# Recognition of the MtrA helix-turn-helix domain by an antibody Fv

A histidine in a loop of MtrA lies among several light-chain residues of the starting antibody Fv, while the heavy chain covers a largely hydrophobic, helical surface nearby. The target is the AraC/XylS-type helix-turn-helix domain of this *Neisseria gonorrhoeae* transcriptional regulator. All structures and outcomes here are model predictions, untested by experiment.

Target sequence: KRLGHLIQKVIDKPEDEWNIDKMVAAANMSRAQLMRRFKSQVGLSPHAFVNHIRLQKGALLLKKTPDSVLEVALSVGFQSETHFGKAFKRQYHVSPGQYRKE

Starting Fv: VH: QVQLVQSGAEVKKPGASVKVSCKAFGYDFNLFRIHWVRQAPGQGLEWVGWIENFFETERYAQKFQGRVTMTRDTSISTAYMELSRLRSDDTAVYYCARDKTPGVLWIDSWGQGTMVTVSS VL: DIQMTQSPSSVSASVGDRVTIACQASQYVYDNVNWYQQRPGKAPQLLIYKVKYLYSGVPSRFSGSGSGTDFTLTINSLQPEDFATYYCQQLSQRGSTFGGGTKLEIK

Folding the sequences together gives this model.
Amino acid sequence: KRLGHLIQKVIDKPEDEWNIDKMVAAANMSRAQLMRRFKSQVGLSPHAFVNHIRLQKGALLLKKTPDSVLEVALSVGFQSETHFGKAFKRQYHVSPGQYRKE
Amino acid sequence: QVQLVQSGAEVKKPGASVKVSCKAFGYDFNLFRIHWVRQAPGQGLEWVGWIENFFETERYAQKFQGRVTMTRDTSISTAYMELSRLRSDDTAVYYCARDKTPGVLWIDSWGQGTMVTVSS
Amino acid sequence: DIQMTQSPSSVSASVGDRVTIACQASQYVYDNVNWYQQRPGKAPQLLIYKVKYLYSGVPSRFSGSGSGTDFTLTINSLQPEDFATYYCQQLSQRGSTFGGGTKLEIK
Repeated sequence: KRLGHLIQKVIDKPEDEWNIDKMVAAANMSRAQLMRRFKSQVGLSPHAFVNHIRLQKGALLLKKTPDSVLEVALSVGFQSETHFGKAFKRQYHVSPGQYRKE
Repeated sequence: QVQLVQSGAEVKKPGASVKVSCKAFGYDFNLFRIHWVRQAPGQGLEWVGWIENFFETERYAQKFQGRVTMTRDTSISTAYMELSRLRSDDTAVYYCARDKTPGVLWIDSWGQGTMVTVSS
Repeated sequence: DIQMTQSPSSVSASVGDRVTIACQASQYVYDNVNWYQQRPGKAPQLLIYKVKYLYSGVPSRFSGSGSGTDFTLTINSLQPEDFATYYCQQLSQRGSTFGGGTKLEIK
């Protein structure tokens, strides 16, 4: 329940600054509990999970809006188009620009 | 414990449609993606597509574009796959399966499979 | 769509043998390759994810390697329970493709 609450908050606003303190507060559990439950139930570190959600929301925005790749990257919480593009290619096997055209 | 329970076997005529259900237990259904994978008798695994649960988007293998529709009903934690204009070579066991985690790229839980037989 | 070419299609081996199964992607897939084991009449089960990481409960005699386009599953000391069909899979956020499978049979 508490991990699910945090997960839903991340999905709702992945662009927020999701540092460990904010995640602990949102999950209402200790840091150690959060890390253990994320590894066992999610299979990723909390930070890696946030990045996955940011990329997925970014992919949606690339299809649904005319925003530039830079605008999309920033709006989902990446610090640069370059970082977004690199992470995106790893997960989607194409650049954000190419993904949009498909 | 994660469990995916599928609807029962179906026998259909060519040209008909089939809708297979997959009810999820033991996890937060809304947060995880559901895949559909089929296997014709004596053949290998063939990915049909997925439905993304938290953004409600779909992706289908090109071979099935225009014939498959994947939907879900979050109120009863159930995913559906509908395949239309059935042909005899659509005879297969259809599995639903989920990703381990939202956005994670491997499948760790499978349903028991639903046999769909298409015969004249 | 990305094609996954798996070889051999079948292999006969004895208990204790070392078996290697290959999988080749038609384009660069980074480390987005998983391996599954399927026993007759059963759903597939995850064996290895992200090329080389053993899923929970999988014996250490299984290993995976490779990168980019060429990937390998190795079983180092075949046990009776390992006679099954093995599938590689590329799985990315753009979808998935399975290899054709390798049926591992007792000699």

The prefixes H: and L: mark the antibody's heavy and light chains, each numbered sequentially. Target residues, such as that histidine, H93, have no prefix. Each design is made from, and compared with, the best so far, called the working design.

## Design 1: H:L31→F/L:R94→N

H:L31→F/L:R94→N leaves predicted affinity about the same and is not retained. In CDR-H1, phenylalanine rests against I7 as leucine did. In CDR-L3, asparagine keeps Y92 and Y99, loses V94, and replaces the salt bridge to E102 with a hydrogen bond. H:R59 forms its own bridge to E102, which may compensate.

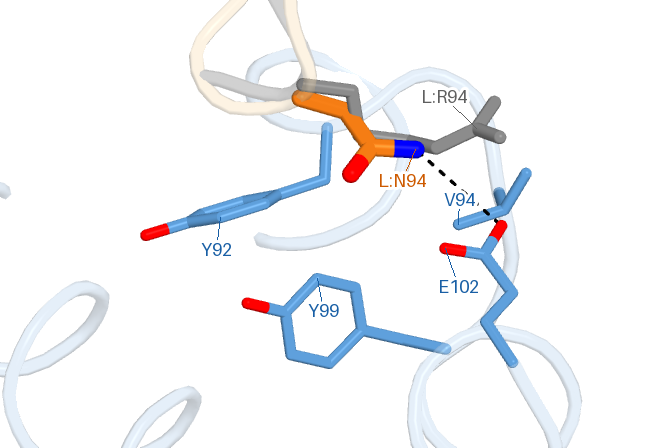
L:R94→N beside Y92, V94, Y99 and E102, with the old side chain gray, the new one orange and target residues blue. Here and below, any dashes link polar atoms that lie close in one sampled model; some don't hold up in repeat predictions, and the text doesn't count them.

## Design 2: H:E58→T/H:P102→L/L:N32→L/L:Q93→L

With H:E58→T/H:P102→L/L:N32→L/L:Q93→L, predicted binding is essentially unchanged, so the starting Fv stays. H:L102 in CDR-H3 adds contact with I53 and a backbone hydrogen bond to H52, and L:L93 extends to H52 and Q56. Leucine at L:32, however, cannot make asparagine's hydrogen bonds to H93 and the R90 backbone. Gains and losses may cancel.

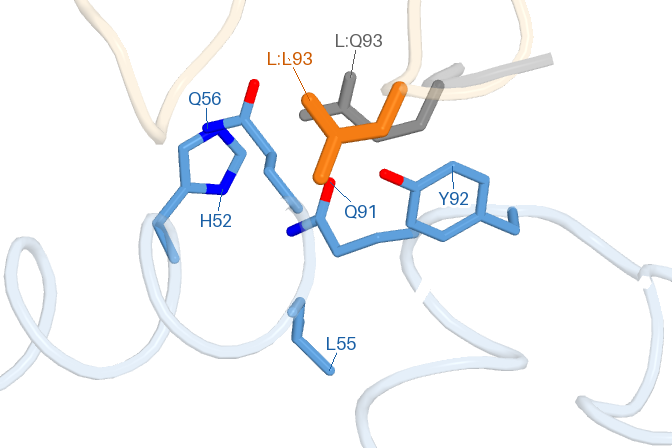
L:Q93→L with H52, L55, Q56, Q91 and Y92.

## Design 3: H:V104→I/L:Q27→E/L:D31→W

H:V104→I/L:Q27→E/L:D31→W is predicted to impair binding severely and is discarded. Beforehand, H:V104 touches L44, L:Q27 grazes H93, and L:D31 in CDR-L1 pairs with R90. Tryptophan cannot preserve that salt bridge, but the mutant has no reliably modelled pose, so the cause remains uncertain.

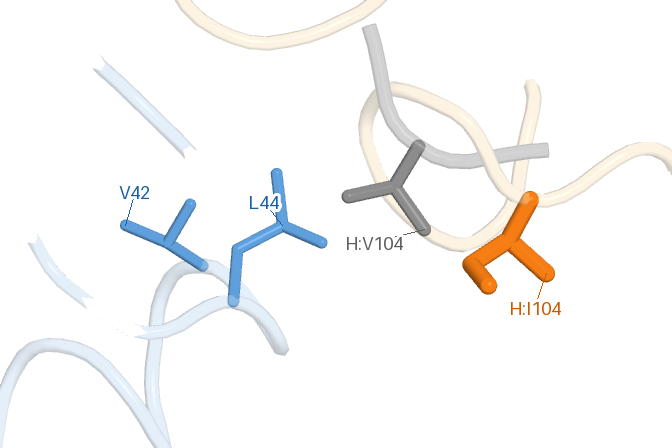
H:V104→I with V42 and L44.

## Design 4: H:T101→D/L:V29→I/L:N32→L/L:S92→D

Predicted affinity falls with H:T101→D/L:V29→I/L:N32→L/L:S92→D, and the working design stands. The original H:T101 lies against V42 and hydrogen-bonds to its backbone, while all three light-chain positions contact H93. Burying two new carboxylates could be costly, although the model cannot place this antibody well enough to tell.

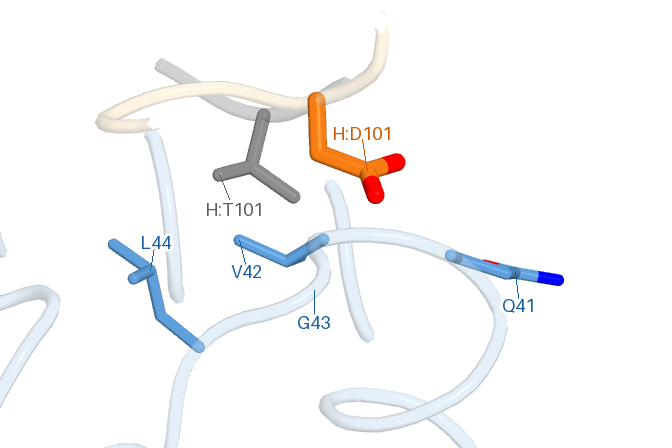
H:T101→D with Q41, V42, G43 and L44.

## Design 5: H:D28→I/H:E52→I/H:T57→D/L:Y53→N

H:D28→I/H:E52→I/H:T57→D/L:Y53→N is predicted to strengthen binding greatly and becomes the working design. Two glancing CDR-H2 contacts become substantial: H:I52 settles against Q56, and H:D57 meets L60 while forming a salt bridge with K63. H:I28 brushes G4, I7 and Q41, where aspartate had no lasting contact. Neither residue at L:53 engages the target.

The pose also shifts, giving H:N30 a hydrogen bond to Q8 and bringing H:L31 onto F49, while H:V104 leaves L44. Moving negative charge away from the hydrophobic surface and toward a lysine plausibly helps, but no mutation is tested alone.

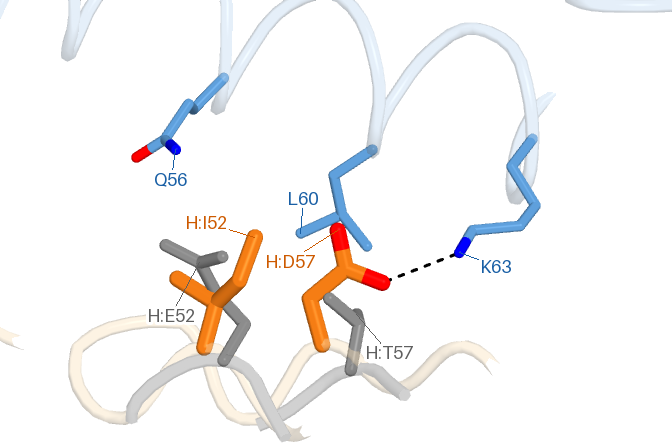
H:T57→D/H:E52→I with Q56, L60 and K63.

## Design 6: H:N30→H/H:F54→W/H:F55→Y/H:E58→Y

After H:N30→H/H:F54→W/H:F55→Y/H:E58→Y, predicted affinity falls sharply, and the set is dropped. H:H30 still bonds to Q8, H:W54 keeps I11, I53 and Q56, and H:Y55 gains a hydrogen bond to the I11 backbone. Position H:58 loses its backbone bond to K63, and CDR-H3 loses packing against V42. The larger rings may crowd the interface, though these contacts do not clearly explain so large a loss.

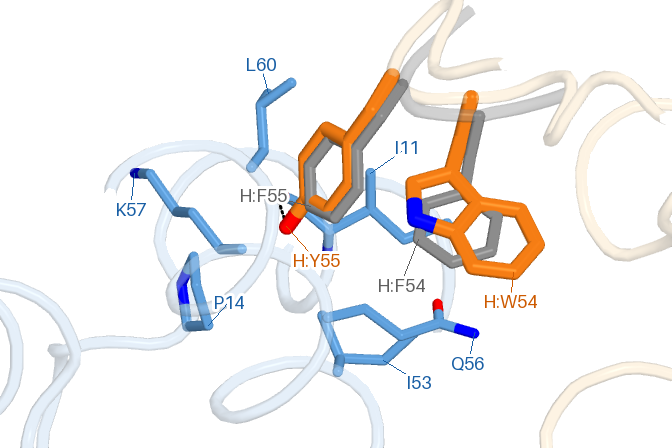
H:F55→Y/H:F54→W with I11, P14, I53, Q56, K57 and L60.

## Design 7: H:F54→A/L:V33→F/L:Q93→L

H:F54→A/L:V33→F/L:Q93→L is predicted to improve binding, and all three mutations carry forward. Alanine keeps I11 but gives up I53 and Q56. Meanwhile H:F55 reaches I11 and H:I28 closes onto L3 and I7, suggesting that removing a ring lets nearby side chains seat better. L:L93 retains Q91 and Y92, and L:F33 has no stable target contact. The individual contributions are unresolved.

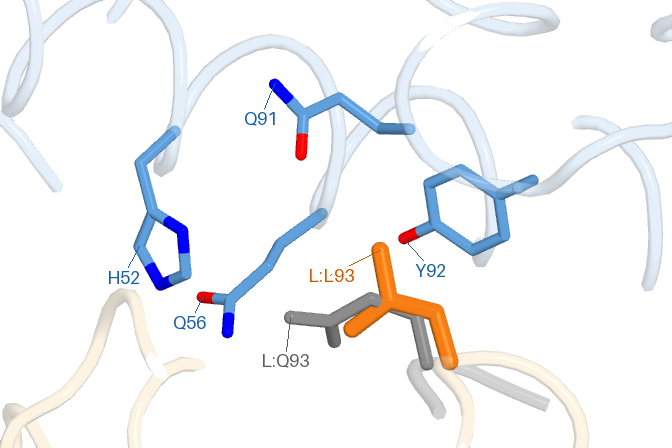
L:Q93→L with H52, Q56, Q91 and Y92.

## Design 8: H:E58→T/H:G103→E/H:V104→S

Predicted affinity rises slightly with H:E58→T/H:G103→E/H:V104→S, which is adopted. Where glycine only skimmed L44 and H52, H:E103 lies along L44 and hydrogen-bonds to Q91. Glutamate's methylenes and polar tip may suit this mixed surface. H:T58 preserves the backbone bond to K63, and H:104 makes no persistent contact before or after.

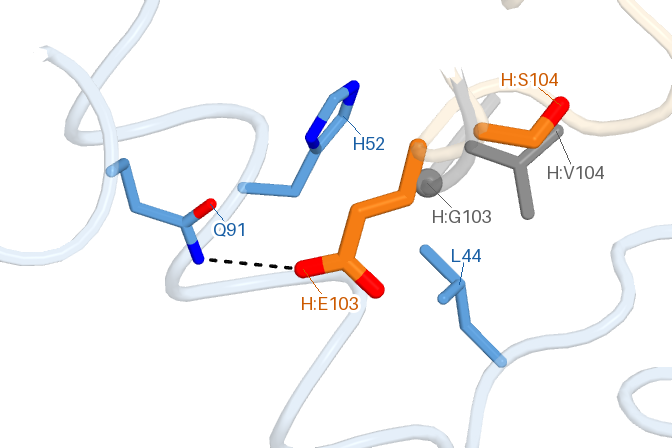
H:G103→E/H:V104→S with L44, H52 and Q91.

## Design 9: H:N30→L/H:P102→L

The pair H:N30→L/H:P102→L is predicted to strengthen binding and joins the working design. H:L30 exchanges a hydrogen bond to Q8 for nonpolar contact with I11. H:L102 keeps V42 and H52 and adds L44, though its backbone bond to H52 disappears, as does the bond from H:E103 to Q91. Hydrophobic burial appears to outweigh these polar losses. H:P102→L brought no net gain in design 2, so its value may depend on context.

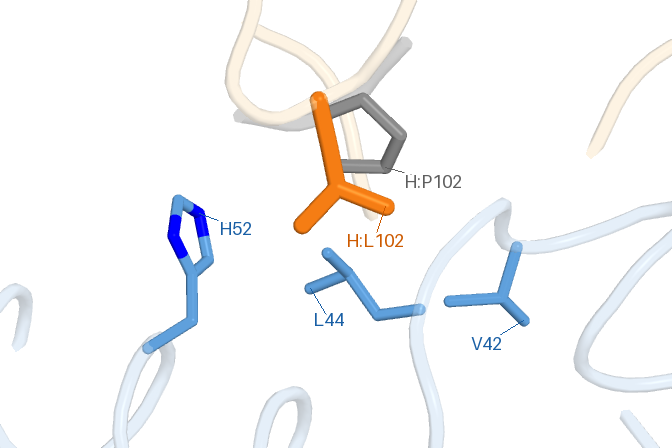
H:P102→L with V42, L44 and H52.

## Design 10: H:I52→S/L:L93→S

H:I52→S/L:L93→S is predicted to weaken binding and is set aside. H:S52 hydrogen-bonds to Q56, which isoleucine by now only grazes. L:S93 bonds to the Y92 backbone but gives up leucine's contact with Q91, and H:L102 loses H52. The new bonds, which compete with water, probably fail to repay the lost packing.

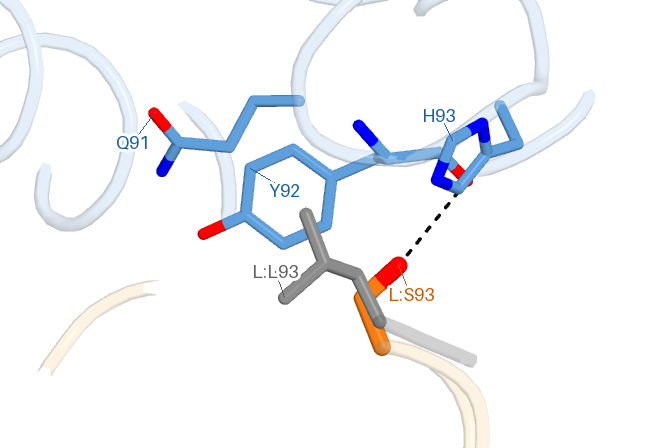
L:L93→S with Q91, Y92 and H93.

## Design 11: H:T58→Y/H:E103→L/L:R94→Q

With H:T58→Y/H:E103→L/L:R94→Q, predicted affinity falls steeply, and nothing is kept. H:Y58 retains the backbone bond to K63 and H:L103 adds H52, but L:Q94 loses Y99 and the E102 salt bridge. CDR-H1 also loses contacts with I11 and V42. Removing arginine may contribute, yet design 1 tolerated an asparagine that still reached Y99 and E102. Tyrosine at H:58, shared with design 6, is another suspect.

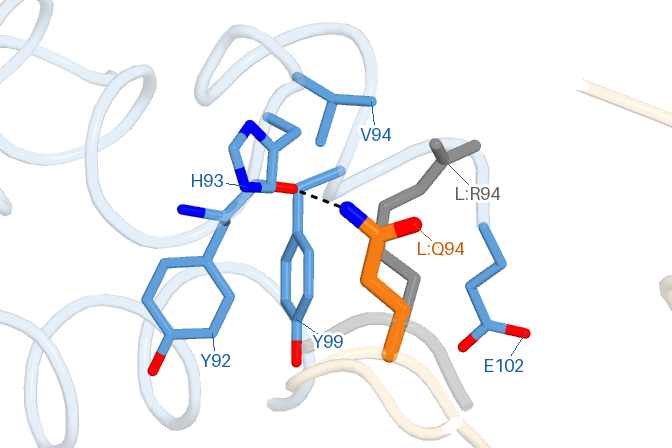
L:R94→Q with Y92, H93, V94, Y99 and E102.

## Design 12: H:L31→V/L:Y30→V

H:L31→V/L:Y30→V makes little difference to predicted binding and is not taken up. H:V31 holds I7 and F49 but loses V42, which gains a backbone hydrogen bond with H:L102. L:V30 touches H93 as tyrosine did. Smaller hydrophobic side chains seem adequate here.

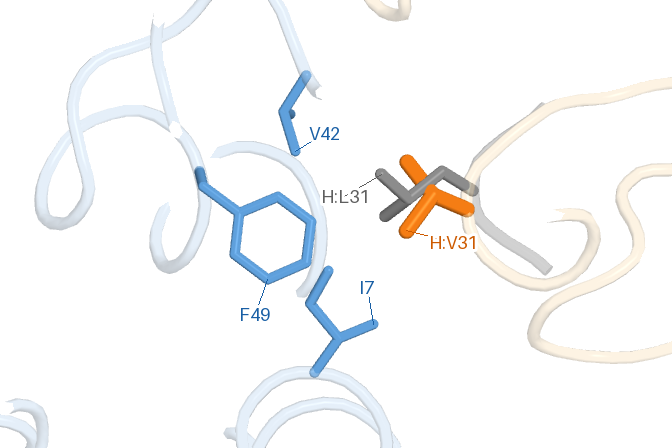
H:L31→V with I7, V42 and F49.

## Design 13: H:L31→F/H:A54→T/H:L102→Y

H:L31→F/H:A54→T/H:L102→Y is predicted to impair binding greatly, leaving the working design in place. H:F31 loses I7, while H:T54 keeps I11. H:Y102 leaves V42 and spreads over F49, I53 and Q56, and H:E103 loses L44. Both new rings meet F49 and may compete for space, since H:F31 was tolerated in design 1 with proline at H:102.

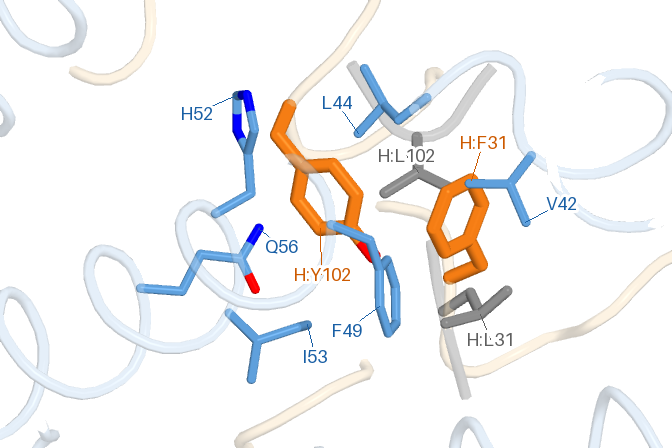
H:L102→Y/H:L31→F with V42, L44, F49, H52, I53 and Q56, the old binder superimposed on the new pose.

## Design 14: H:D99→H/L:V51→I/L:L93→P/L:G95→S

Predicted affinity falls on introducing H:D99→H/L:V51→I/L:L93→P/L:G95→S, and these mutations are left behind. Only L:93 consistently touches the target, and proline there trades Q91 for H93 while keeping Y92. Proline may constrain CDR-L3 unfavorably, but the other mutations could act indirectly.

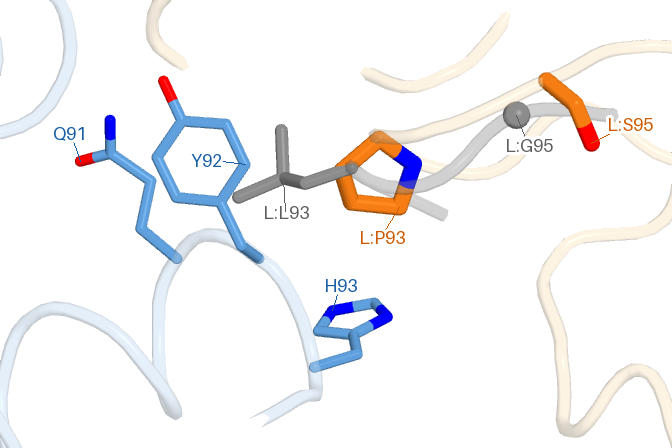
L:L93→P/L:G95→S with Q91, Y92 and H93.

## The final design

Design 9 is the best overall, combining the mutations of designs 5, 7, 8 and 9. Its interface is confidently modelled, and its predicted binding is far stronger than that of the starting Fv.

Final Fv: VH: QVQLVQSGAEVKKPGASVKVSCKAFGYIFLLFRIHWVRQAPGQGLEWVGWIINAFEDTRYAQKFQGRVTMTRDTSISTAYMELSRLRSDDTAVYYCARDKTLESLWIDSWGQGTMVTVSS VL: DIQMTQSPSSVSASVGDRVTIACQASQYVYDNFNWYQQRPGKAPQLLIYKVKNLYSGVPSRFSGSGSGTDFTLTINSLQPEDFATYYCQQLSLRGSTFGGGTKLEIK

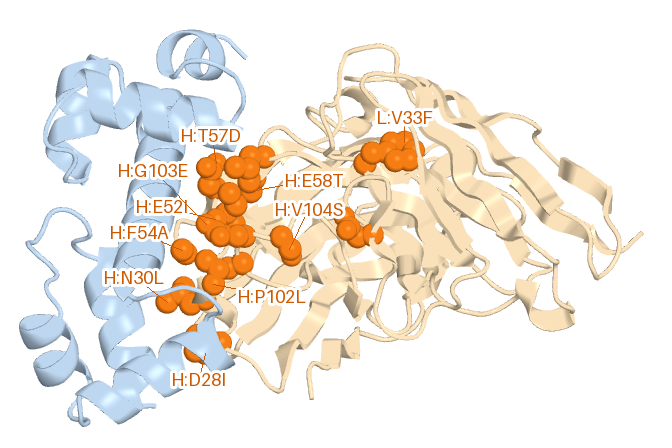
The final complex, with the target pale blue, the binder pale orange and side chains that differ from the start as orange spheres.

## What MtrA wants from a binder

The predictions favor medium-sized aliphatic side chains at H:28, H:30, H:31 and H:102, covering I7, I11, V42, L44 and F49. In CDR-H2 they favor a small H:A54 beside the aromatic H:F55, which spans I11, I53, Q56, K57 and L60. On the light chain, they prefer leucine at L:93 against Q91 and Y92, and accept tyrosine or valine at L:30 against H93. Complementary charges complete the modelled interface: H:D57 pairs with K63, and H:R59 and L:R94 with E102.

Because the mutations come in groups, the cautions are inferences. The predictions disfavor adding several bulky rings over the helices, placing tyrosine at H:58, replacing L:L93 with serine or proline, and removing a salt bridge without compensation. Extra hydrogen bonds or contacts alone do not ensure higher predicted affinity.